# Side-chain swaps in an antibody Fv against an anti-sigma B factor antagonist

The target was the anti-sigma B factor antagonist from *Mucilaginibacter*.

Target sequence: MINIYKEDDANLLLNLDIQDANMGHADEFKAELTRLFDTHQRKKLILNFAHVQYIDSSFLGALVSVLKYVISFKSDIVLVGLRKDIHNLFALIRLDKVFKIYENFNEALA

Starting Fv, with heavy chain (HC) and light chain (LC) each numbered sequentially: VH: QVQLQESGPGLVKPSQTLSLTCSFSGFSLSTEDMLVGWIRQPSGKGLEWLAHIEYDDEKFYNPSLKSRLTISKDTSKNQVSLKITSVTAADTAVYFCARGNDSPPAFPSWGQGTLVTVSS VL: DIQMTQSTSSLSASVGDRVTITCRASQSIIAFLNWYQQKPGKAVKLLIYWAWDLQSGVPSRFSGSGSGTDYTLTISSLQQEDFATYFCQQASGQTYTFGQGTKLEIK

Structure prediction before any mutation:
């Protein structure tokens, strides 16, 4: 469900290829994202949500769990491409306080 | 070091407005991500969050009490104030102020609390 | 409004015991959970924030765990100074909620 778009010396750029980021995907997402982090020199993850149309609390919990894991290695997860309604949900529940959010990969790399 | 001190009237009559002031040092509420909150504890009971105010003047209130609460800050004086209107005996409690952050949100520093008794 | 339930109001243990205190949220709080210690006559002390991050100056015998709706505070080897009431608190949105507290009594 996670495809590598690009990798440079400091960043691993990832596409999330699901439309419904729900509890049915949460455990697999957590495991796959963690594996990609561990197997790619623990580089900063830049995760593209452009295809995601729906997200629930189980998937958000999985995302936060991986964030806490990668922060323990002094790395980070940066989000790009959130649709307006999903970005508004992040702001409502204050997830925009713990995640860096940009419009696209180019802005996240600037 | 971070220090917070609550001050209040001690005794308030029913139907009056309770006014509390938090005076603090060791941080500034103009610093990004800083906030100050109010928490109360009735005797022998648990903690109840009342409100908090952030560095950018965003204000958040306990929904069950929102119509009676007003929080404000004076950043130049390092003070945060809380008003509770139309008090009853149910508002008798120890009132704490606390310094927090919003990323992630928690209250790492608390005042010692001030007792407010609502009695005729 | 998110309700926080600490199912145990008091518990007793001996010095050296491993103690766990549980907290349940009425809906997922996605790891935005804090633990506090309250002793009579002392300021309230933050122990754990963001579910399992140890606050500066807190002994390493304290740890947090959990996800979704279910969270625990663990004291790996209870010390005499750990007699206190412990509160969980959710911070997953615009409003905060405390659990009712768990009083830890040392035998």
């Amino acid at each position: 469900m996670i495809n590598i778009y690009k990798e440079d010396d400091a960043n691993l750029l990832l596409n999330l290829d699901i439309q419904d980021a729900n509890m049915g995907h949460a455990d697999e997402f957590k495991a796959e994202l963690t594996r990609l982090f561990d197997t790619h020199q623990r580089k900063k993850l830049i995760l593209n949500f452009a295809h995601v149309q729906y997200i629930d609390s189980s998937f958000l919990g999985a995302l936060v769990s991986v964030l806490k894991y990668v922060i323990s290695f002094k790395s980070d997860i940066v989000l790009v491409g959130l649709r307006k309604d999903i970005h508004n949900l992040f702001a409502l529940i204050r997830l925009d306080k713990v995640f860096k959010i940009y419009e696209n990969f180019n802005e996240a790399l600037a | 070091q971070v220090q917070l001190q609550e001050s209040g009237p001690g005794l308030v009559k029913p139907s009056q407005t309770l006014s509390l002031t938090c005076s603090f040092s060791g941080f500034s509420l103009s610093t990004e991500d800083m906030l100050v909150g109010w928490i109360r504890q009735p005797s022998g009971k648990g903690l109840e969050w009342l409100a908090h105010i952030e560095y950018d003047d965003e204000k958040f209130y306990n929904p069950s009490l929102k119509s009676r609460l007003t929080i404000s800050k004076d950043t130049s004086k390092n003070q945060v104030s809380l008003k509770i209107t139309s008090v009853t005996a149910a508002d008798t409690a120890v009132y704490f102020c606390a310094r927090g952050n919003d990323s992630p949100p928690a209250f790492p520093s608390w005042g010692q609390g001030t007792l407010v008794t609502v009695s005729s | 409004d998110i309700q926080m339930t600490q199912s145990t109001s008091s518990l007793s243990a001996s010095v050296g015991d491993r103690v766990t205190i549980t907290c349940r949220a009425s809906q997922s709080i996605i790891a935005f959970l804090n633990w506090y210690q309250q002793k009579p006559g002392k300021a309230v002390k933050l122990l754990i924030y963001w579910a399992w991050d140890l606050q500066s100056g807190v002994p390493s015998r304290f740890s947090g765990s959990g996800s979704g709706t279910d969270y625990t505070l663990t004291i790996s080897s209870l010390q005499q100074e750990d007699f206190a009431t412990y509160f969980c608190q959710q911070a997953s949105g615009q409003t905060y909620t405390f659990g009712q507290g768990t009083k830890l009594e040392i035998k």

All structures were modelled, and the effects on binding were predicted from them rather than measured.

## LC D53R

The swap LC D53R in CDR-L2 was computed to be highly unfavorable relative to the starting design, which remained the parent (the best design so far). The aspartate had formed a salt bridge with target K68, whereas the arginine variant could not be placed reliably. Reversing the charge probably turned attraction into repulsion.

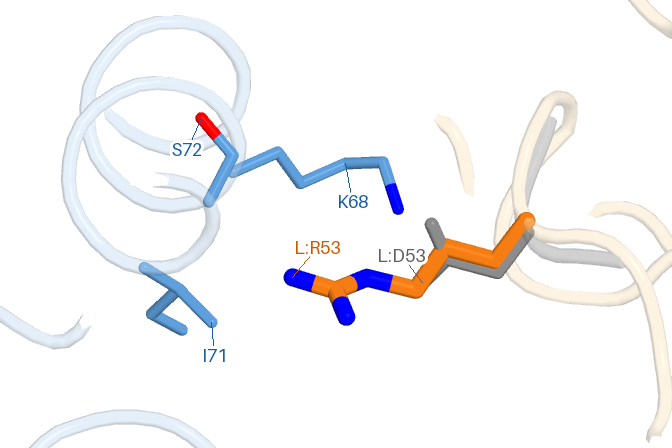
LC D53R laid onto the parent's pose, with the old side chain in gray, the new one in orange and target K68, I71 and S72 in blue. Each close-up shows one of several predicted models, with close polar atoms joined by dashes; the text follows the consensus of the predictions, so the two can differ.

## LC I30L

LC I30L in CDR-L1 was about level with the parent by the score and was not kept. Isoleucine had packed against target L60, G61 and L95, and leucine still reached L60 and L95. This nonpolar patch seemed to accept either aliphatic shape.

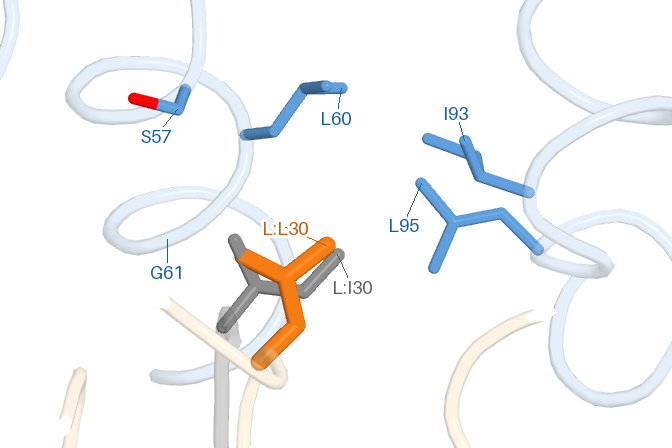
LC I30L with target L60, G61 and L95.

## HC F60E

The predicted effect of HC F60E in CDR-H2 was negative, so phenylalanine stayed. Its ring had rested against target R94, and the model found no dependable arrangement with glutamate. Although an acid can pair with arginine, this position apparently gained more from a broad packing surface.

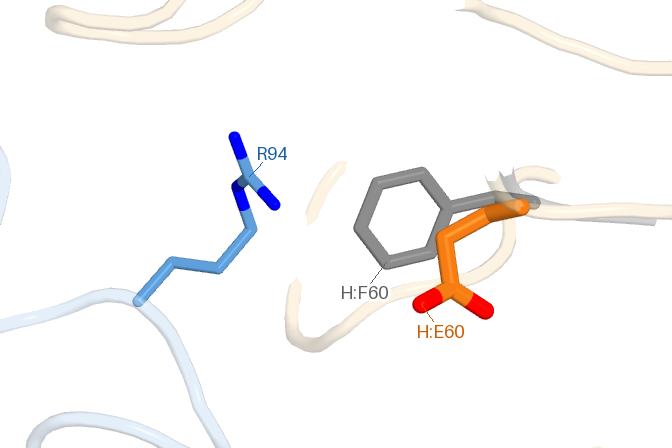
HC F60E beside target R94.

## HC D102Y

In CDR-H3, HC D102Y was inferior by the score and was dropped. Aspartate had made salt bridges with target R94 and K97 and packed against K97; with tyrosine, the geometry became uncertain. Either the lost charge or the added bulk could have been responsible, and this variant alone could not separate them.

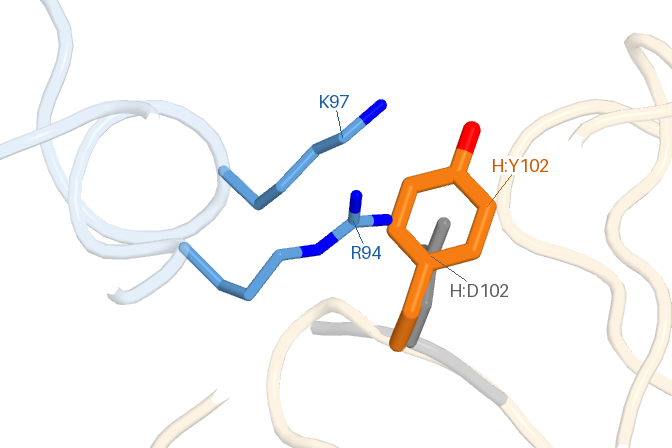
HC D102Y with target R94 and K97.

## LC S28N

LC S28N in CDR-L1 was computed to be favorable, and the variant became the parent. Serine had only grazed target S57, while asparagine packed against it. The longer polar side chain probably closed a small gap to this helical residue.

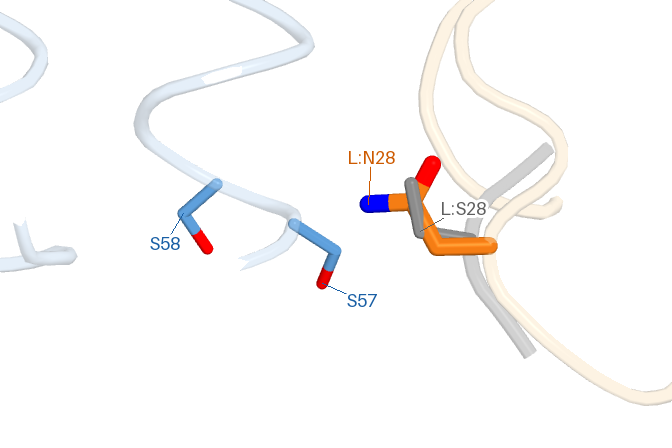
LC S28N near target S57 and S58.

## LC S92L

The CDR-L3 variant LC S92L was superior by the score and was carried forward. Leucine, like serine, made only marginal contact with target I93, but neighboring LC G93 gained a backbone-to-backbone hydrogen bond with that residue. The benefit may therefore have been indirect, arising from the way the loop sat.

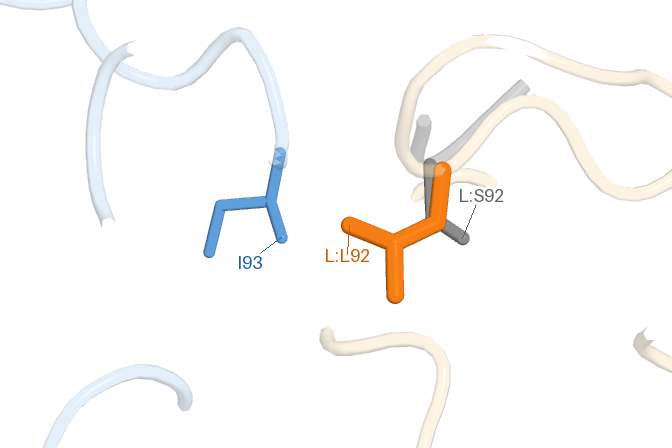
LC S92L beside target I93.

## HC E58K

HC E58K in CDR-H2 had an essentially neutral predicted effect, leaving the parent in place. Glutamate had formed a salt bridge with target R94, and lysine found no lasting partner. Elsewhere, LC N28 gained a hydrogen bond to the backbone of target S57. That gain may have offset the loss, or the bridge may have contributed little.

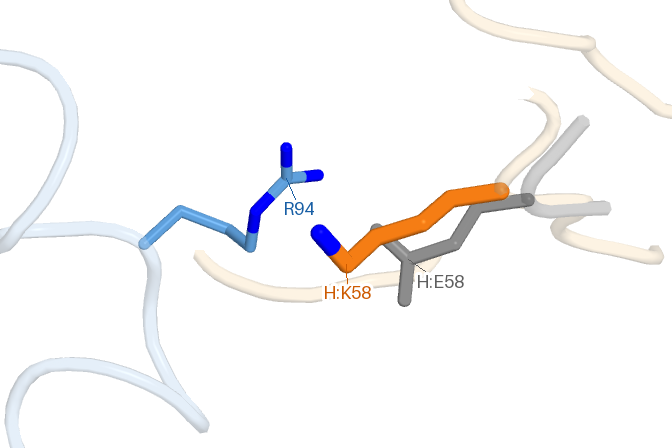
HC E58K with target R94.

## LC F32W

LC F32W in CDR-L1 was computed to be unfavorable and was set aside. Phenylalanine had packed against target L95 and V98. Tryptophan kept L95 and hydrogen-bonded to the backbone of target I93, against which LC L92 now packed, but it lost V98.

The contacts of HC E58 and HC F60 with target R94 also disappeared, as did that of LC W50 with target I71. The larger ring seemed to buy a local bond by disturbing the wider fit.

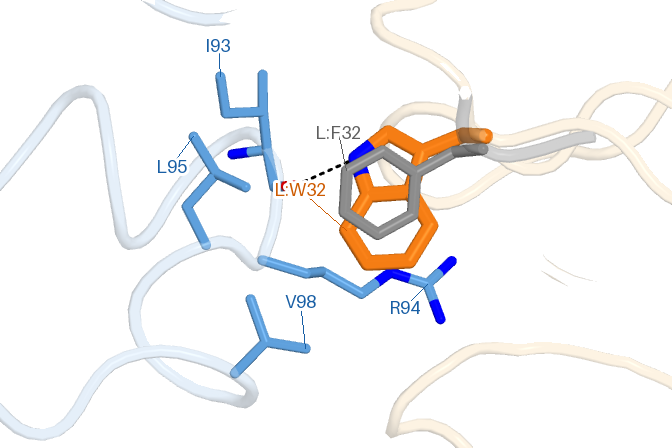
LC F32W among target I93, R94, L95 and V98.

## LC I30H

The predicted effect of LC I30H was strongly negative, and isoleucine was retained. Its packing against target L60, G61 and L95 gave way to an unresolved arrangement. Since leucine had been tolerated, the likely problem was a flat, polar imidazole on a patch suited to aliphatic groups.

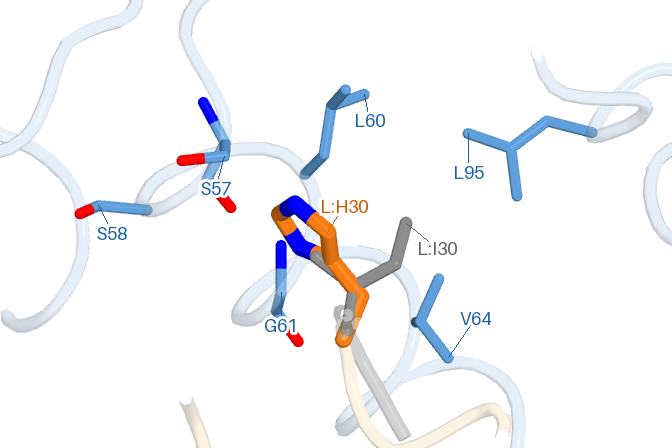
LC I30H laid onto the parent's pose near target L60, G61, V64 and L95.

## LC W52Y

By the score, LC W52Y in CDR-L2 was far inferior, so the parent stood. Tryptophan had lain against target K68, but the tyrosine variant had no trustworthy placement. The smaller ring may have given up packing surface without offering the lysine a charge in return.

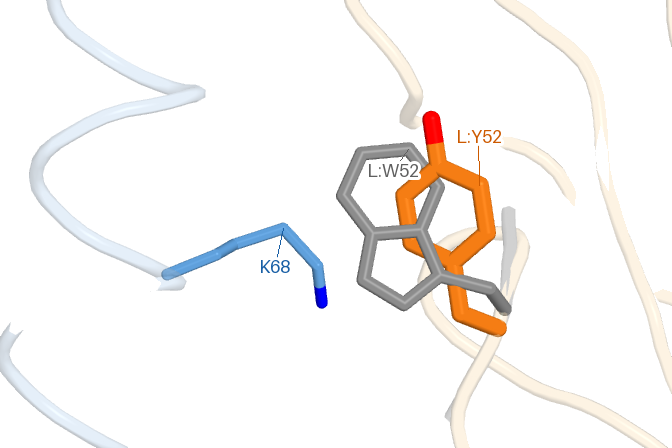
LC W52Y beside target K68.

## LC F32R

LC F32R was computed to be very unfavorable and was discarded. Phenylalanine had covered target L95 and V98, and no reliable geometry emerged for arginine. Burying a charge against these nonpolar residues would probably be costly. Together with the tryptophan variant, this suggested a need for both hydrophobicity and limited size.

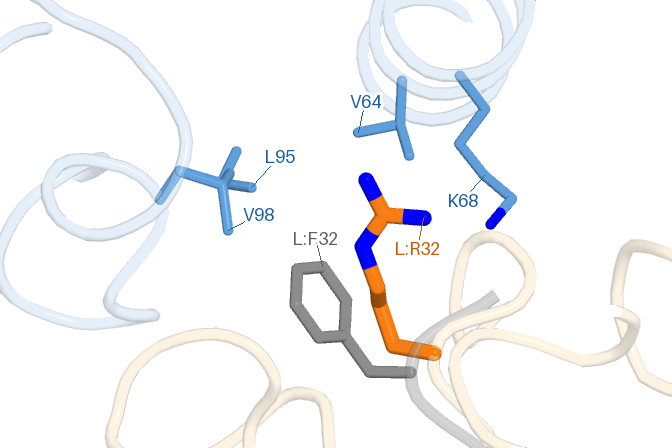
LC F32R laid onto the parent's pose with target V64, K68, L95 and V98.

## LC G93D

LC G93D in CDR-L3 had a large negative predicted effect, and glycine stayed. Its backbone had hydrogen-bonded to that of target I93, whereas the model could not settle the aspartate variant. Glycine fits tight spaces and allows unusual backbone angles, and this bond may have depended on either property.

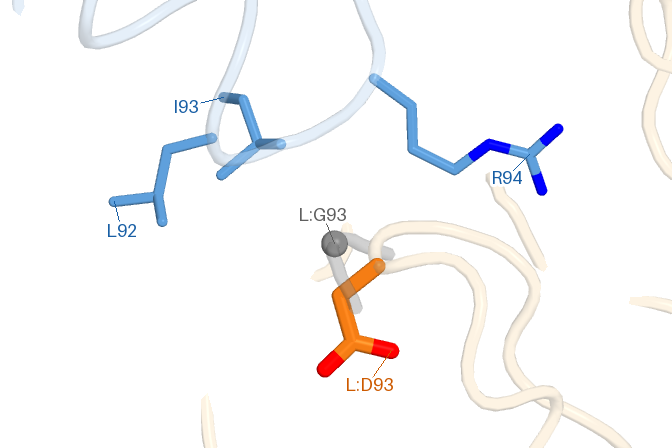
LC G93D near target L92, I93 and R94.

## LC W50A

The CDR-L2 swap LC W50A was much inferior by the score and went no further. Tryptophan had packed against target L67, K68, I71 and V98, with a backbone hydrogen bond to K68. With alanine, the placement was uncertain, presumably because a methyl group could not replace an indole spanning so much helical surface.

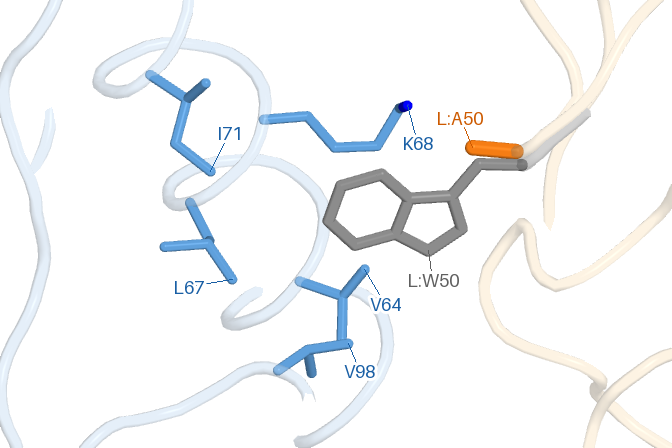
LC W50A laid onto the parent's pose with target L67, K68, I71 and V98.

## LC Q94Y

LC Q94Y in CDR-L3 was computed to be strongly unfavorable and was not adopted. In the parent, glutamine only brushed target L92. Tyrosine packed against target R94, and LC L92 against target I93. However, HC E58 and HC F60 lost their contacts with R94, and LC G93 lost its backbone bond. The ring appeared to compete for an arginine that the HC already engaged.

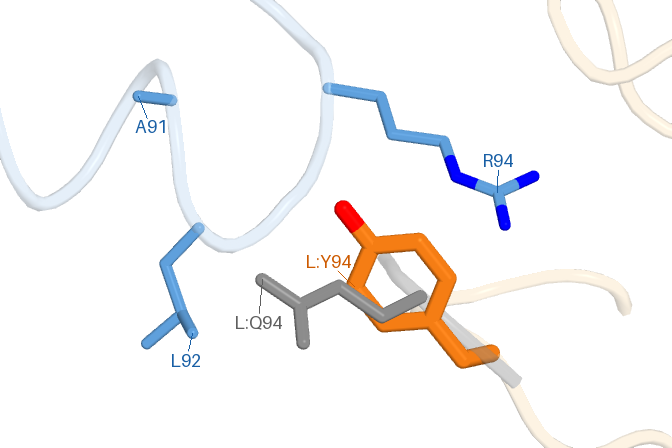
LC Q94Y with target A91, L92 and R94.

## HC S103E

For HC S103E in CDR-H3, the predicted effect was sharply negative, and the parent was unchanged. Serine had packed against target K97, while glutamate scarcely reached it despite the complementary charge. A small residue may have fitted the loop better, although the contacts did not explain so large a penalty.

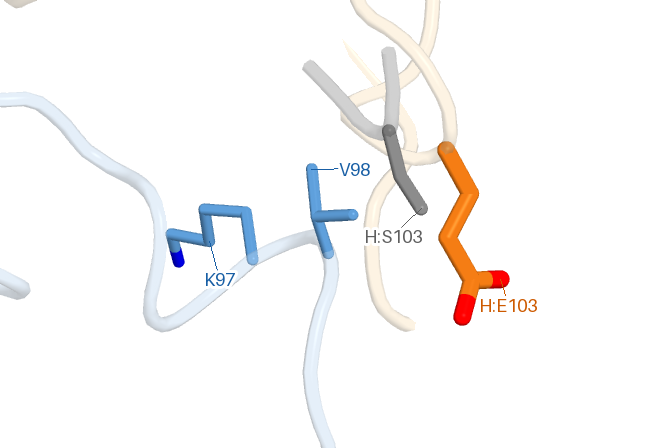
HC S103E near target K97 and V98.

## HC D102T

HC D102T was superior by the score and gave the new parent. Aspartate had packed against target K97 and formed a salt bridge with it; threonine touched it only lightly. Meanwhile, LC F32 gained packing with target V64, and LC Q94 with target R94. A compact, neutral residue may have let the LC settle closer, which suggested that tyrosine's problem had been bulk more than lost charge.

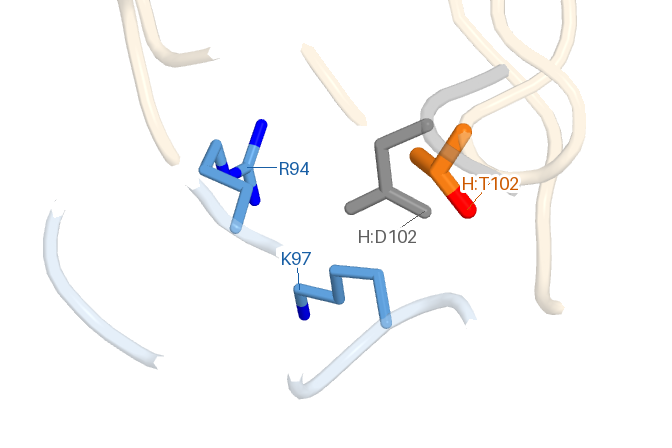
HC D102T with target R94 and K97.

## LC W52D

The predicted effect of LC W52D was positive, and the swap was kept. Tryptophan's packing against target K68 was replaced by a salt bridge, next to the one from LC D53. Charge pairing apparently served this lysine better than either aromatic ring, even though tyrosine had been the more conservative swap.

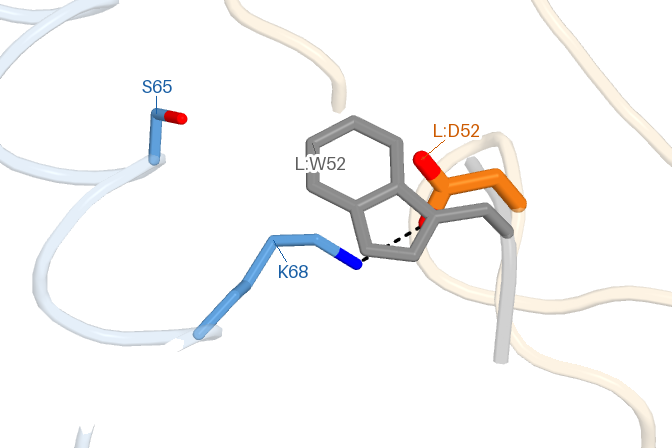
LC W52D near target S65 and K68.

## LC A31L

LC A31L in CDR-L1 was computed to be favorable and was retained. Alanine had made no consistent contact, whereas leucine packed against target V64, S65 and K68. The longer nonpolar side chain probably filled unused space along the helix.

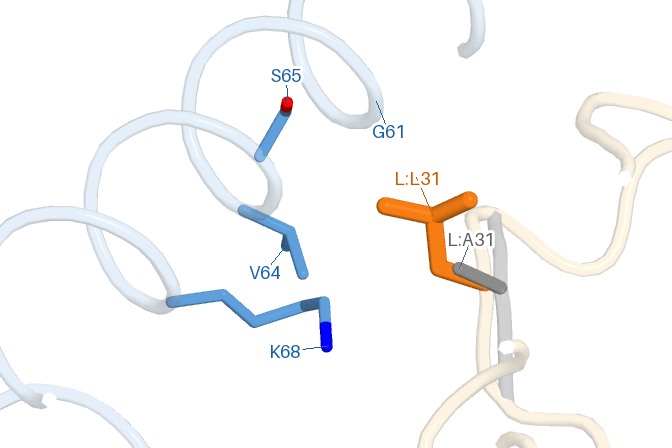
LC A31L with target G61, V64, S65 and K68.

## HC D102T with LC S28N, A31L, W52D and S92L

The best design combined these five swaps. It was far superior to the start by the score, and its interface was predicted with confidence.

Final sequences: VH: QVQLQESGPGLVKPSQTLSLTCSFSGFSLSTEDMLVGWIRQPSGKGLEWLAHIEYDDEKFYNPSLKSRLTISKDTSKNQVSLKITSVTAADTAVYFCARGNTSPPAFPSWGQGTLVTVSS VL: DIQMTQSTSSLSASVGDRVTITCRASQNIILFLNWYQQKPGKAVKLLIYWADDLQSGVPSRFSGSGSGTDYTLTISSLQQEDFATYFCQQALGQTYTFGQGTKLEIK

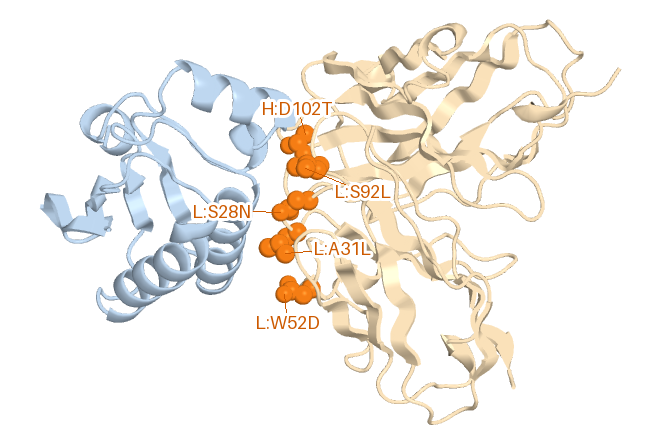
The final complex, with the target in pale blue, the binder in pale orange and the side chains that differ from the start as orange spheres.

## What this target wants from a binder

The predictions favored nonpolar LC side chains across the target's helices: tryptophan at LC 50, phenylalanine at LC 32, leucine at LC 31, and isoleucine or leucine at LC 30. Nearby, LC N28 packed against target S57 and hydrogen-bonded to it. In CDR-L3, they favored leucine at LC 92 beside LC G93, whose backbone bonded to target I93. LC Q94 hydrogen-bonded to the backbone of target L92.

Acids were favored at particular sites. LC D52 and LC D53 paired with target K68, and HC D56 with target K97. Target R94 met the ring of HC F60 and the charges of HC E54 and HC E58, although the last seemed dispensable. At HC 102 and 103, small neutral residues were preferred despite the nearby lysine.

The predictions argued against histidine at LC 30, arginine at LC 32 or 53, tyrosine at LC 52, and removing the rings at LC 50 or HC 60. They also disfavored the larger side chains tried at LC 32, 93 and 94 and HC 102 and 103, even where these made a new local contact.